# Reading an antibody interface one edit at a time

The target is a two-component transcriptional regulator of the winged helix family, from the Microgenomates group.

Target sequence, possibly a single domain: MYKILVAEDDKLLANAYKVKLAREGYDVLIAADGNEVISTIDNFVPDLIVLDLIMPKTDGFLVLEHLKKSDKWKNVPVLVSSNLSQSEDIVRATKLGADDYIVKSDLSMKVLGDKIKALLLKKGTPKP

Starting antibody Fv, numbered sequentially along each chain: VH: EVQLVQSGAEVKKPGESLKISCKGSGYDFQFNDVGWVRQMPGKGLEWMGMIFPVASAKRYSPSFQGQVTISADKSITTAYLQWSSLKASDTAMYYCARIDDLDTSDVLDPWGQGTLVTVSS VL: DIVMTQTPLSSPVTLGQPASISCRSSQSLVDVYGYNDLSWLQQRPGQPPRLLIYKASDRFSGVPDRFSGSGAGTDFTLKISRVEAEDVGVYYCMQDLDGTHTFGGGTKVEIK

Predicted structure:
């Protein structure tokens, strides 16, 4: 069972992600800001992170950078899901190590599920 | 019972604006996409676009991008299709459909009853 | 855009006899889960469309077992094993790969 950490401060959208991904058989944990990501990641040990770049009290680019500099977490795929849609934002996230990017204004639950599955297939078989 | 109920038939003139509605009930509206489909008289089905209400995320088919506006009001569980300036070629039946996620696949169920829009020059 | 091509355009059928409708896509409809993202819809005269089949072969709830879907990749078939009077209408295939949606041109089934 793959474990997905979702960093999203919009409670309704976070719940939509959780319901969708749980129905696909994932174990899902919601973090409402970057502090929650950092404080929960060692216990949850995610196989993939869905990350909003804009969260209260946290620059999501800094969270992404922290994750990708960590020897423990750098190989965990990060799917960015953000309202930031300018090419500069996408390039910056990619340079910091984002593995894929969804612009939230184009969000569909099928696109989300497909991208998560694709990233997990690249990672390989989940460990028991 | 899951239902989509559309607004009534419209008779308009070229150049007029129009906003038709699709009200969902019996399911969690904000977590299901709503799609819009055009059927010109005697013709097949054409996908127009869709909206995911909780995120206000909209996707348009290329041939409808810039031609219509899709929107939703979560508080009254209603999706909308809107024209700023109707053309005679917009005469058609317009359907909404709920896009439900069933076993990782999008399924279109249910469909609204349709809204006939007639634009006469 | 993914192009969906249906044949035949019209299928006149004797009551109680089978009907077969073909749908071809311009590219594979196999998604990351290994499923074919292809649906079949029925539109009876004067009615909105209704879902018959999803994932190419899965019958939707309440759909009679005389309707069956088959195929994979780019070639798909809807079969009606015994056409009944209520089956008159237009049948559409639809793809939903990658969150996009495209209909085939439709196949009219009618009683001869």
């Amino acid at each position: 069972m793959y474990k997905i950490l979702v960093a999203e401060d919009d409670k309704l959208l976070a719940n939509a992600y959780k319901v969708k991904l749980a129905r696909e058989g994932y174990d899902v944990l919601i973090a409402a800001d970057g502090n929650e990501v950092i404080s929960t990641i060692d216990n949850f040990v995610p196989d993939l992170i869905v990350l909003d770049l804009i969260m209260p009290k946290t620059d999501g680019f800094l969270v992404l950078e922290h994750l990708k500099k960590s020897d423990k977490w750098k190989n965990v795929p990060v799917l960015v899901s953000s309202n930031l849609s300018q090419s500069e934002d996408i390039v910056r996230a990619t340079k910091l190590g984002a593995d894929d990017y969804i612009v939230k204004s184009d969000l569909s639950m099928k696109v989300l599920g497909d991208k998560i599955k694709a990233l997990l297939l690249k990672k390989g078989t989940p460990k028991p | 019972e899951v239902q989509l109920v559309q607004s009534g038939a419209e008779v308009k003139k070229p150049g007029e604006s129009l906003k038709i509605s699709c009200k969902g009930s019996g399911y969690d509206f904000q977590f299901n996409d709503v799609g819009w489909v055009r059927q010109m008289p005697g013709k097949g089905l054409e996908w127009m676009g869709m909206i995911f209400p909780v995120a206000s995320a909209k996707r348009y088919s290329p041939s409808f991008q810039g031609q219509v506006t899709i929107s939703a009001d979560k508080s009254i569980t209603t999706a909308y299709l809107q024209w700023s300036s109707l053309k005679a070629s917009d005469t058609a039946m317009y359907y909404c459909a709920r896009i439900d996620d069933l076993d990782t696949s999008d399924v279109l169920d249910p469909w609204g009853q349709g809204t006939l829009v007639t634009v006469s020059s | 855009d993914i192009v969906m091509t249906q044949t035949p355009l019209s299928s006149p059928v004797t009551l109680g006899q089978p009907a077969s409708i073909s749908c071809r896509s311009s590219q594979s409809l196999v998604d990351v889960y290994g499923y074919n993202d292809l649906s079949w819809l029925q539109q009876r005269p004067g009615q909105p469309p209704r879902l018959l089949i999803y994932k190419a072969s899965d019958r939707f709830s309440g759909v009679p077992d005389r309707f069956s879907g088959s195929g994979a990749g780019t070639d798909f078939t809807l079969k009606i094993s015994r056409v009944e009077a209520e089956d008159v209408g237009v049948y559409y295939c639809m793809q939903d790969l990658d969150g996009t949606h495209t209909f085939g041109g439709g196949t009219k089934v009618e009683i001869k």

Every structure and binding outcome here is a computed prediction, not a measurement.

## 1. Heavy A57L

In the starting design, our first reference, heavy A57 of CDR-H2 rests against target loop residues S105, D106 and L107. The edit enlarges it to leucine. Against the target, the A57L form is predicted to perform far worse than the reference. No reliable bound arrangement emerges, so there are no new contacts to inspect, but leucine probably needs more room than the loop allows.

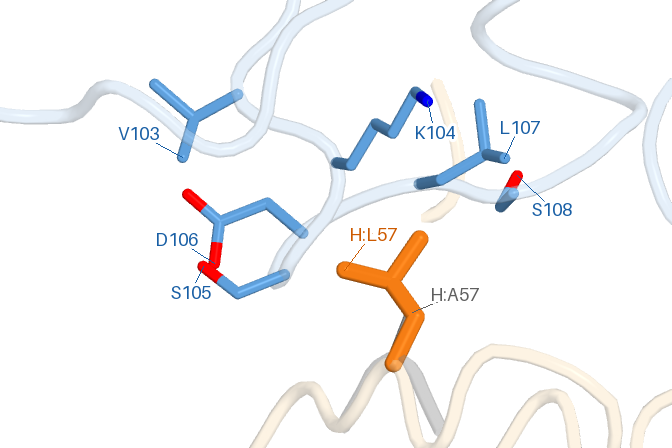
Heavy A57L is overlaid on the reference pose beside target V103 to S108, with the old side chain gray, the new one orange and target residues blue. Each close-up shows one of several predicted models, with close polar atoms joined by dashes; a bond that most other predictions lack is treated as absent in the text.

## 2. Light D31A

Light D31 in CDR-L1 forms a salt bridge with target K110. Once D31A is made, the binder is expected to grip far more loosely than the reference does. Its placement becomes uncertain. Alanine offers the lysine neither a charge nor a hydrogen-bonding group, so this position may need polarity.

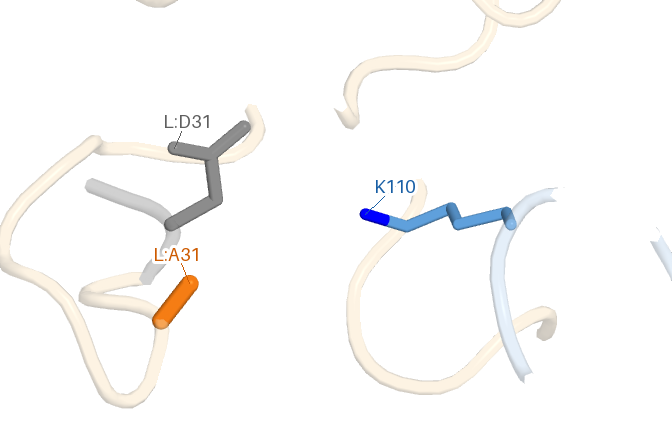
Light D31A is shown beside target K110.

## 3. Heavy R59D

Heavy R59 in CDR-H2 lies against target D106 and hydrogen-bonds to its backbone. The R59D form is modelled as gripping much less tightly, with no dependable binding geometry. Aspartate cannot donate that hydrogen bond, and its negative charge likely repels target D106.

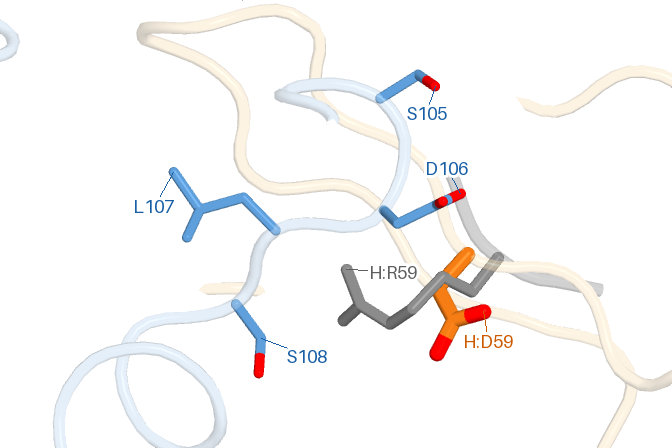
Heavy R59D appears with target S105 to S108.

## 4. Heavy Q30E

Heavy Q30 in CDR-H1 only grazes target L12, and glutamate adds a charge with little change in shape. The Q30E form is predicted to perform on a par with the reference, which stays unchanged. The contact remains marginal, probably too slight for the charge to matter.

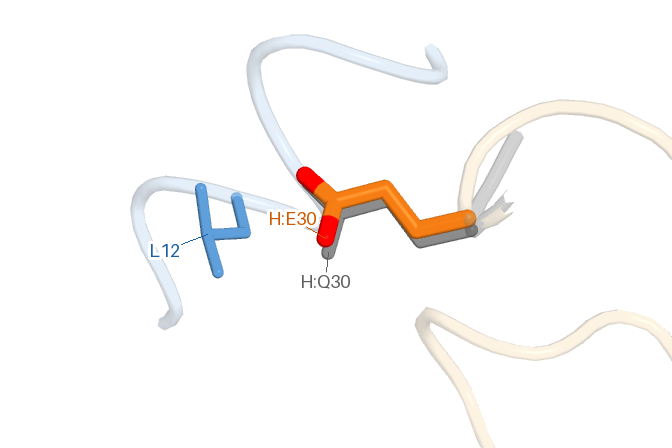
Heavy Q30E is drawn next to target L12.

## 5. Heavy T104R

Heavy T104 in CDR-H3 sits against target E24. With arginine there, the binder is expected to hold far more loosely than the reference does. No trustworthy complex is obtained. An opposite charge nearby does not guarantee a salt bridge, and arginine may simply be too long for threonine's place.

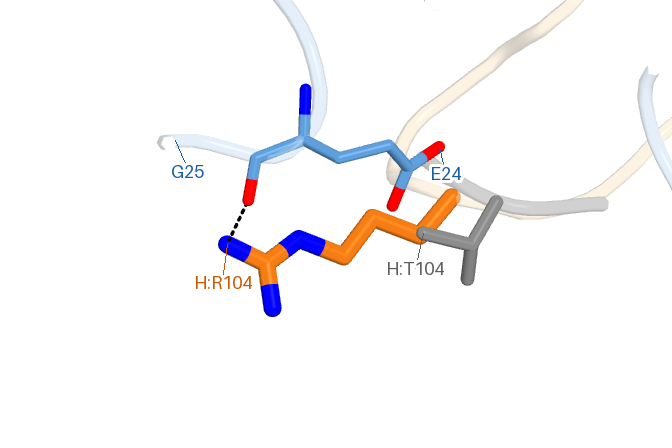
Heavy T104R is shown with target E24 and G25.

## 6. Heavy A57E

Heavy A57, touching target S105, D106 and L107, now becomes glutamate. This form has a much weaker predicted grip and no settled position on the target. Repulsion from target D106 could contribute, but uncharged leucine also fares badly, making size the simpler explanation.

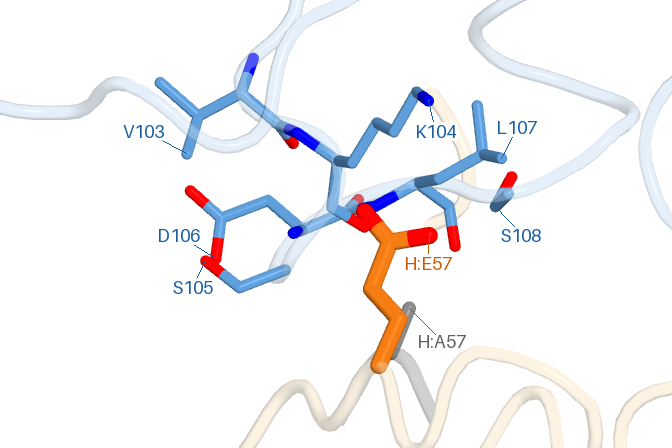
Heavy A57E is overlaid on the reference pose beside target V103 to S108.

## 7. Heavy V54K

Heavy V54 in CDR-H2 nestles against L12 and L13 on a target helix. The V54K form is computed to perform far worse than the reference. It cannot be placed with confidence, plausibly because a long, charged side chain suits neither the shape nor the chemistry of this hydrophobic patch.

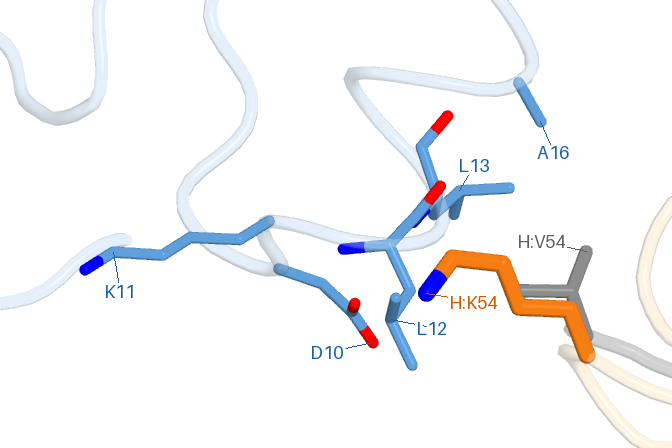
Heavy V54K is overlaid on the reference pose near target D10 to L13 and A16.

## 8. Heavy F52L

Heavy F52 in CDR-H2 contacts target L107 and M109. Once F52L is made, the binder is predicted to grip more tightly than the reference does, and this variant becomes the reference.

Leucine keeps the same hydrophobic partners. Elsewhere, heavy D100 gains a salt bridge with target R23, and light Y33 comes against target D114. The smaller side chain may let the antibody settle more favorably.

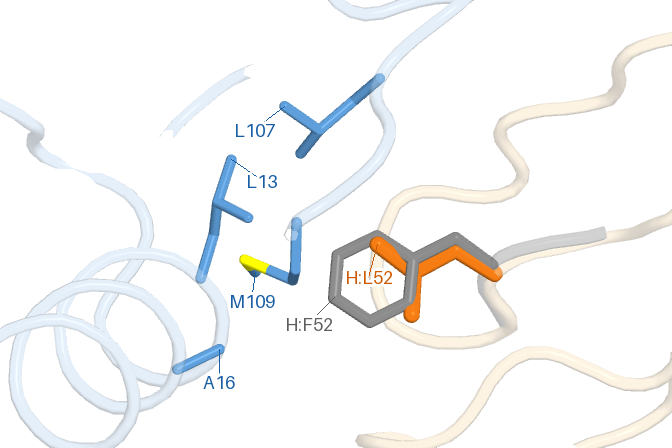
Heavy F52L appears among target L13, A16, L107 and M109.

## 9. Heavy V54M

Heavy V54, beside target L12 and L13, becomes the longer but still hydrophobic methionine. The V54M form is modelled as gripping much less tightly than the reference.

Methionine keeps target L13 but trades L12 for A16 and M109. The salt bridge from heavy D100 to target R23 disappears, as does a hydrogen bond from the heavy T104 backbone to target K110. Together with the lysine result, this suggests that extra length disturbs the fit even without a charge.

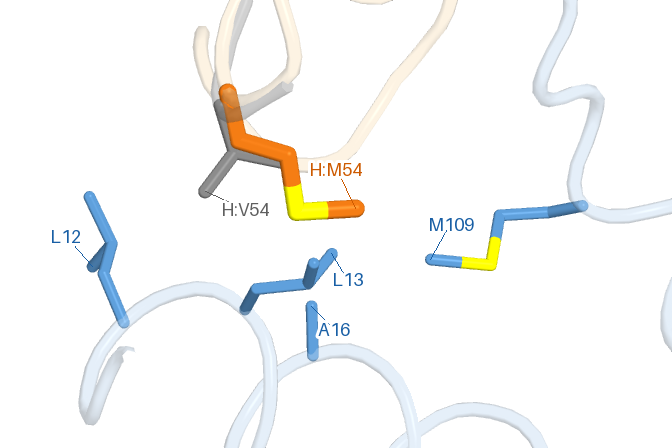
Heavy V54M is shown with target L12, L13, A16 and M109.

## 10. Light Y33N

Light Y33 in CDR-L1 hydrogen-bonds to target E24 and the backbone of target G113, while leaning on target D114 and K117. The Y33N form is predicted to perform worse than the reference. Asparagine replaces this network with a hydrogen bond to target K117. It likely lacks the reach and broad surface of tyrosine.

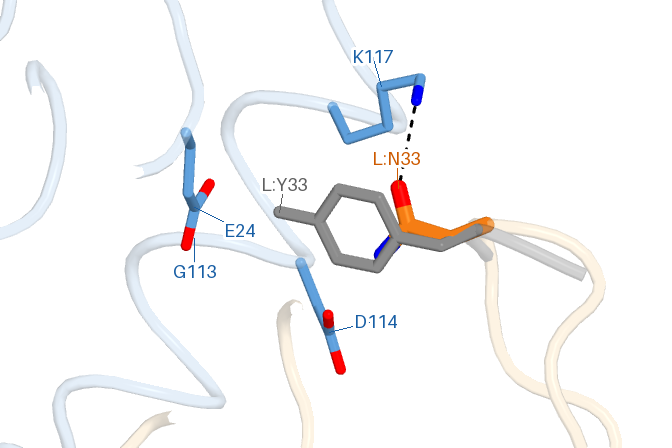
Light Y33N is drawn with target E24, G113, D114 and K117.

## 11. Heavy Q30A

In the current reference, heavy Q30 rests against target L12. Once it is trimmed to alanine, the binder is expected to grip more tightly. The reference now carries heavy F52L+Q30A.

Alanine itself hardly reaches target L12, but heavy F31 gains contact with target L12 and N15, and heavy K74 in the framework also meets target L12. Removing bulk seems to let other residues approach the helix, which the similarly sized glutamate would not allow.

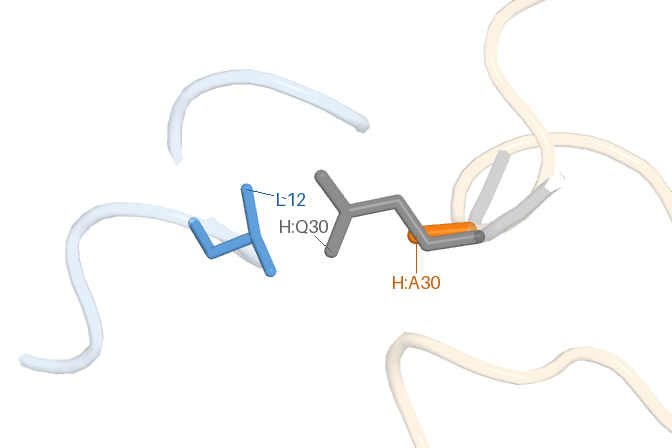
Heavy Q30A appears beside target L12.

## 12. Light D31N

Light D31, salt-bridged to target K110, becomes its neutral counterpart, asparagine. The D31N form is predicted to grip about as tightly as the reference and is not carried forward.

Asparagine only brushes target K110, so the salt bridge appears dispensable here. The large penalty for alanine may instead reflect lost polarity or shape, although that trial uses an earlier reference.

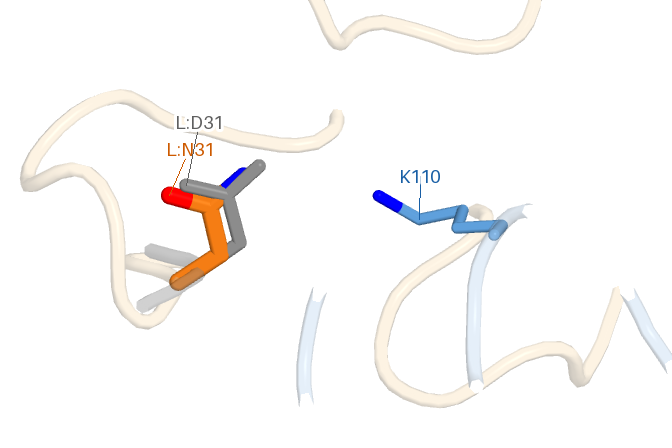
Light D31N is shown next to target K110.

## 13. Light D37Y

Light D37 in CDR-L1 also forms a salt bridge with target K110. Against the target, the D37Y form is computed to perform far worse than the reference, and its bound arrangement is unresolved. Tyrosine removes the charge and adds a bulky ring, and either change could be responsible.

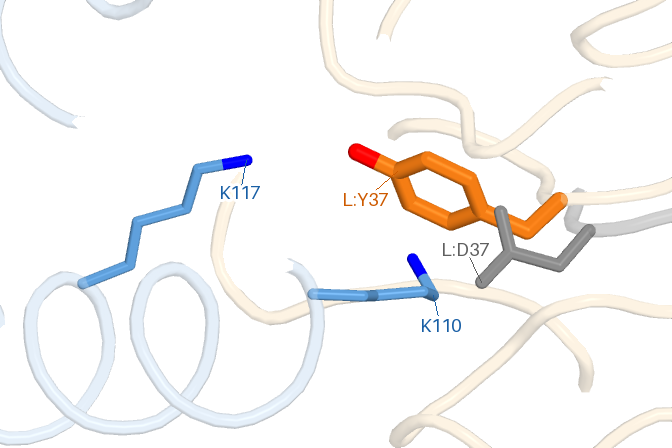
Light D37Y is drawn with target K110 and K117.

## 14. Heavy I99V

Heavy I99 in CDR-H3 makes no consistent contact with the target. Once I99V shortens it by a carbon, the binder is expected to grip more tightly than the reference does. The reference becomes heavy F52L+Q30A+I99V.

Valine makes no consistent contact either, and heavy D101 loses its close packing against target K20 while keeping the salt bridge. The contacts do not explain the gain.

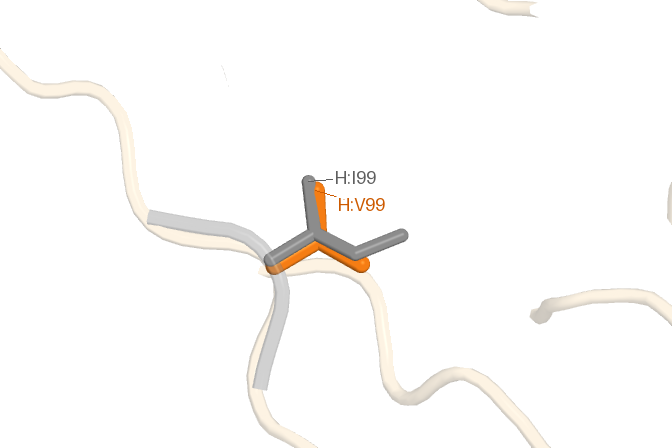
Heavy I99V is shown with no target residue near enough to draw.

## 15. Light Y33N

This edit returns on the updated reference, where light Y33 hydrogen-bonds to target E24 and the G113 backbone and lies against target K117. The Y33N form is modelled as gripping much less tightly. Asparagine again manages only a hydrogen bond to target K117. The repeat supports a need for tyrosine's reach, though the contacts do not reveal why the penalty is larger now.

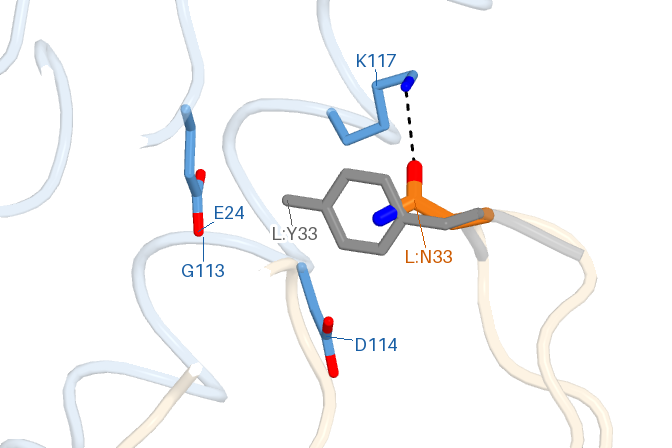
Light Y33N appears with target E24, G113, D114 and K117.

## 16. Heavy F31L

Heavy F31 in CDR-H1 spreads across target L12, N15, A16 and V19. The F31L form is predicted to perform on a par with the reference, so phenylalanine stays. Leucine retains only target A16 and V19, while heavy V54 gains contact with target A16, perhaps offsetting the loss.

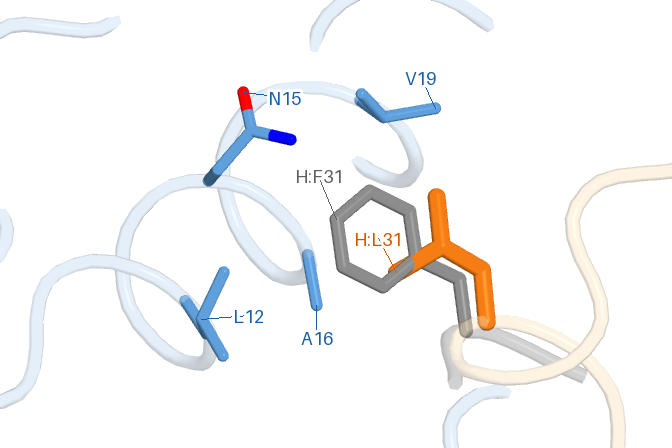
Heavy F31L is shown against target L12, N15, A16 and V19.

## The final design

The best design overall comes from trial 14 and carries heavy F52L+Q30A+I99V. It is predicted to bind far better than the start, and its interface is modelled with confidence.

Final sequence: VH: EVQLVQSGAEVKKPGESLKISCKGSGYDFAFNDVGWVRQMPGKGLEWMGMILPVASAKRYSPSFQGQVTISADKSITTAYLQWSSLKASDTAMYYCARVDDLDTSDVLDPWGQGTLVTVSS VL: DIVMTQTPLSSPVTLGQPASISCRSSQSLVDVYGYNDLSWLQQRPGQPPRLLIYKASDRFSGVPDRFSGSGAGTDFTLKISRVEAEDVGVYYCMQDLDGTHTFGGGTKVEIK

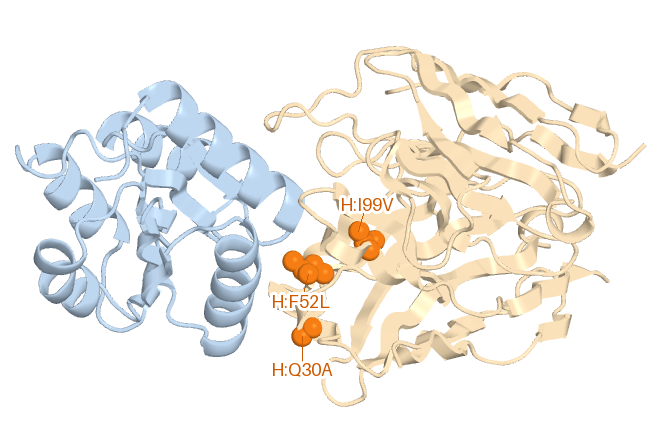
The whole final complex is shown with the target pale blue, the binder pale orange and side chains that differ from the start as orange spheres.

## What this target wants

Along the target's L12 to V19 helix face and at its L107 and M109, the predictions favor hydrophobic side chains of well-matched size: leucine at heavy 52, valine at heavy 54, and phenylalanine or leucine at heavy 31. Alanine is favored at heavy 57, against the target loop, and at heavy 30, where it seems to make room for other contacts. Valine is preferred to isoleucine at heavy 99, for reasons that remain unclear.

For the polar contacts, the predictions favor arginine at heavy 59 beside target D106, threonine at heavy 104 beside target E24, and tyrosine at light 33 spanning target E24, G113 and K117. Target K110 is well served by aspartate at light 37 and by aspartate or asparagine at light 31. Heavy D101 pairs with target K20, though no trial tests it.

The predictions argue against longer side chains at heavy 54, 57 and 104, a reversed charge at heavy 59, alanine at light 31, a short replacement for light Y33, and a bulky neutral ring at light 37.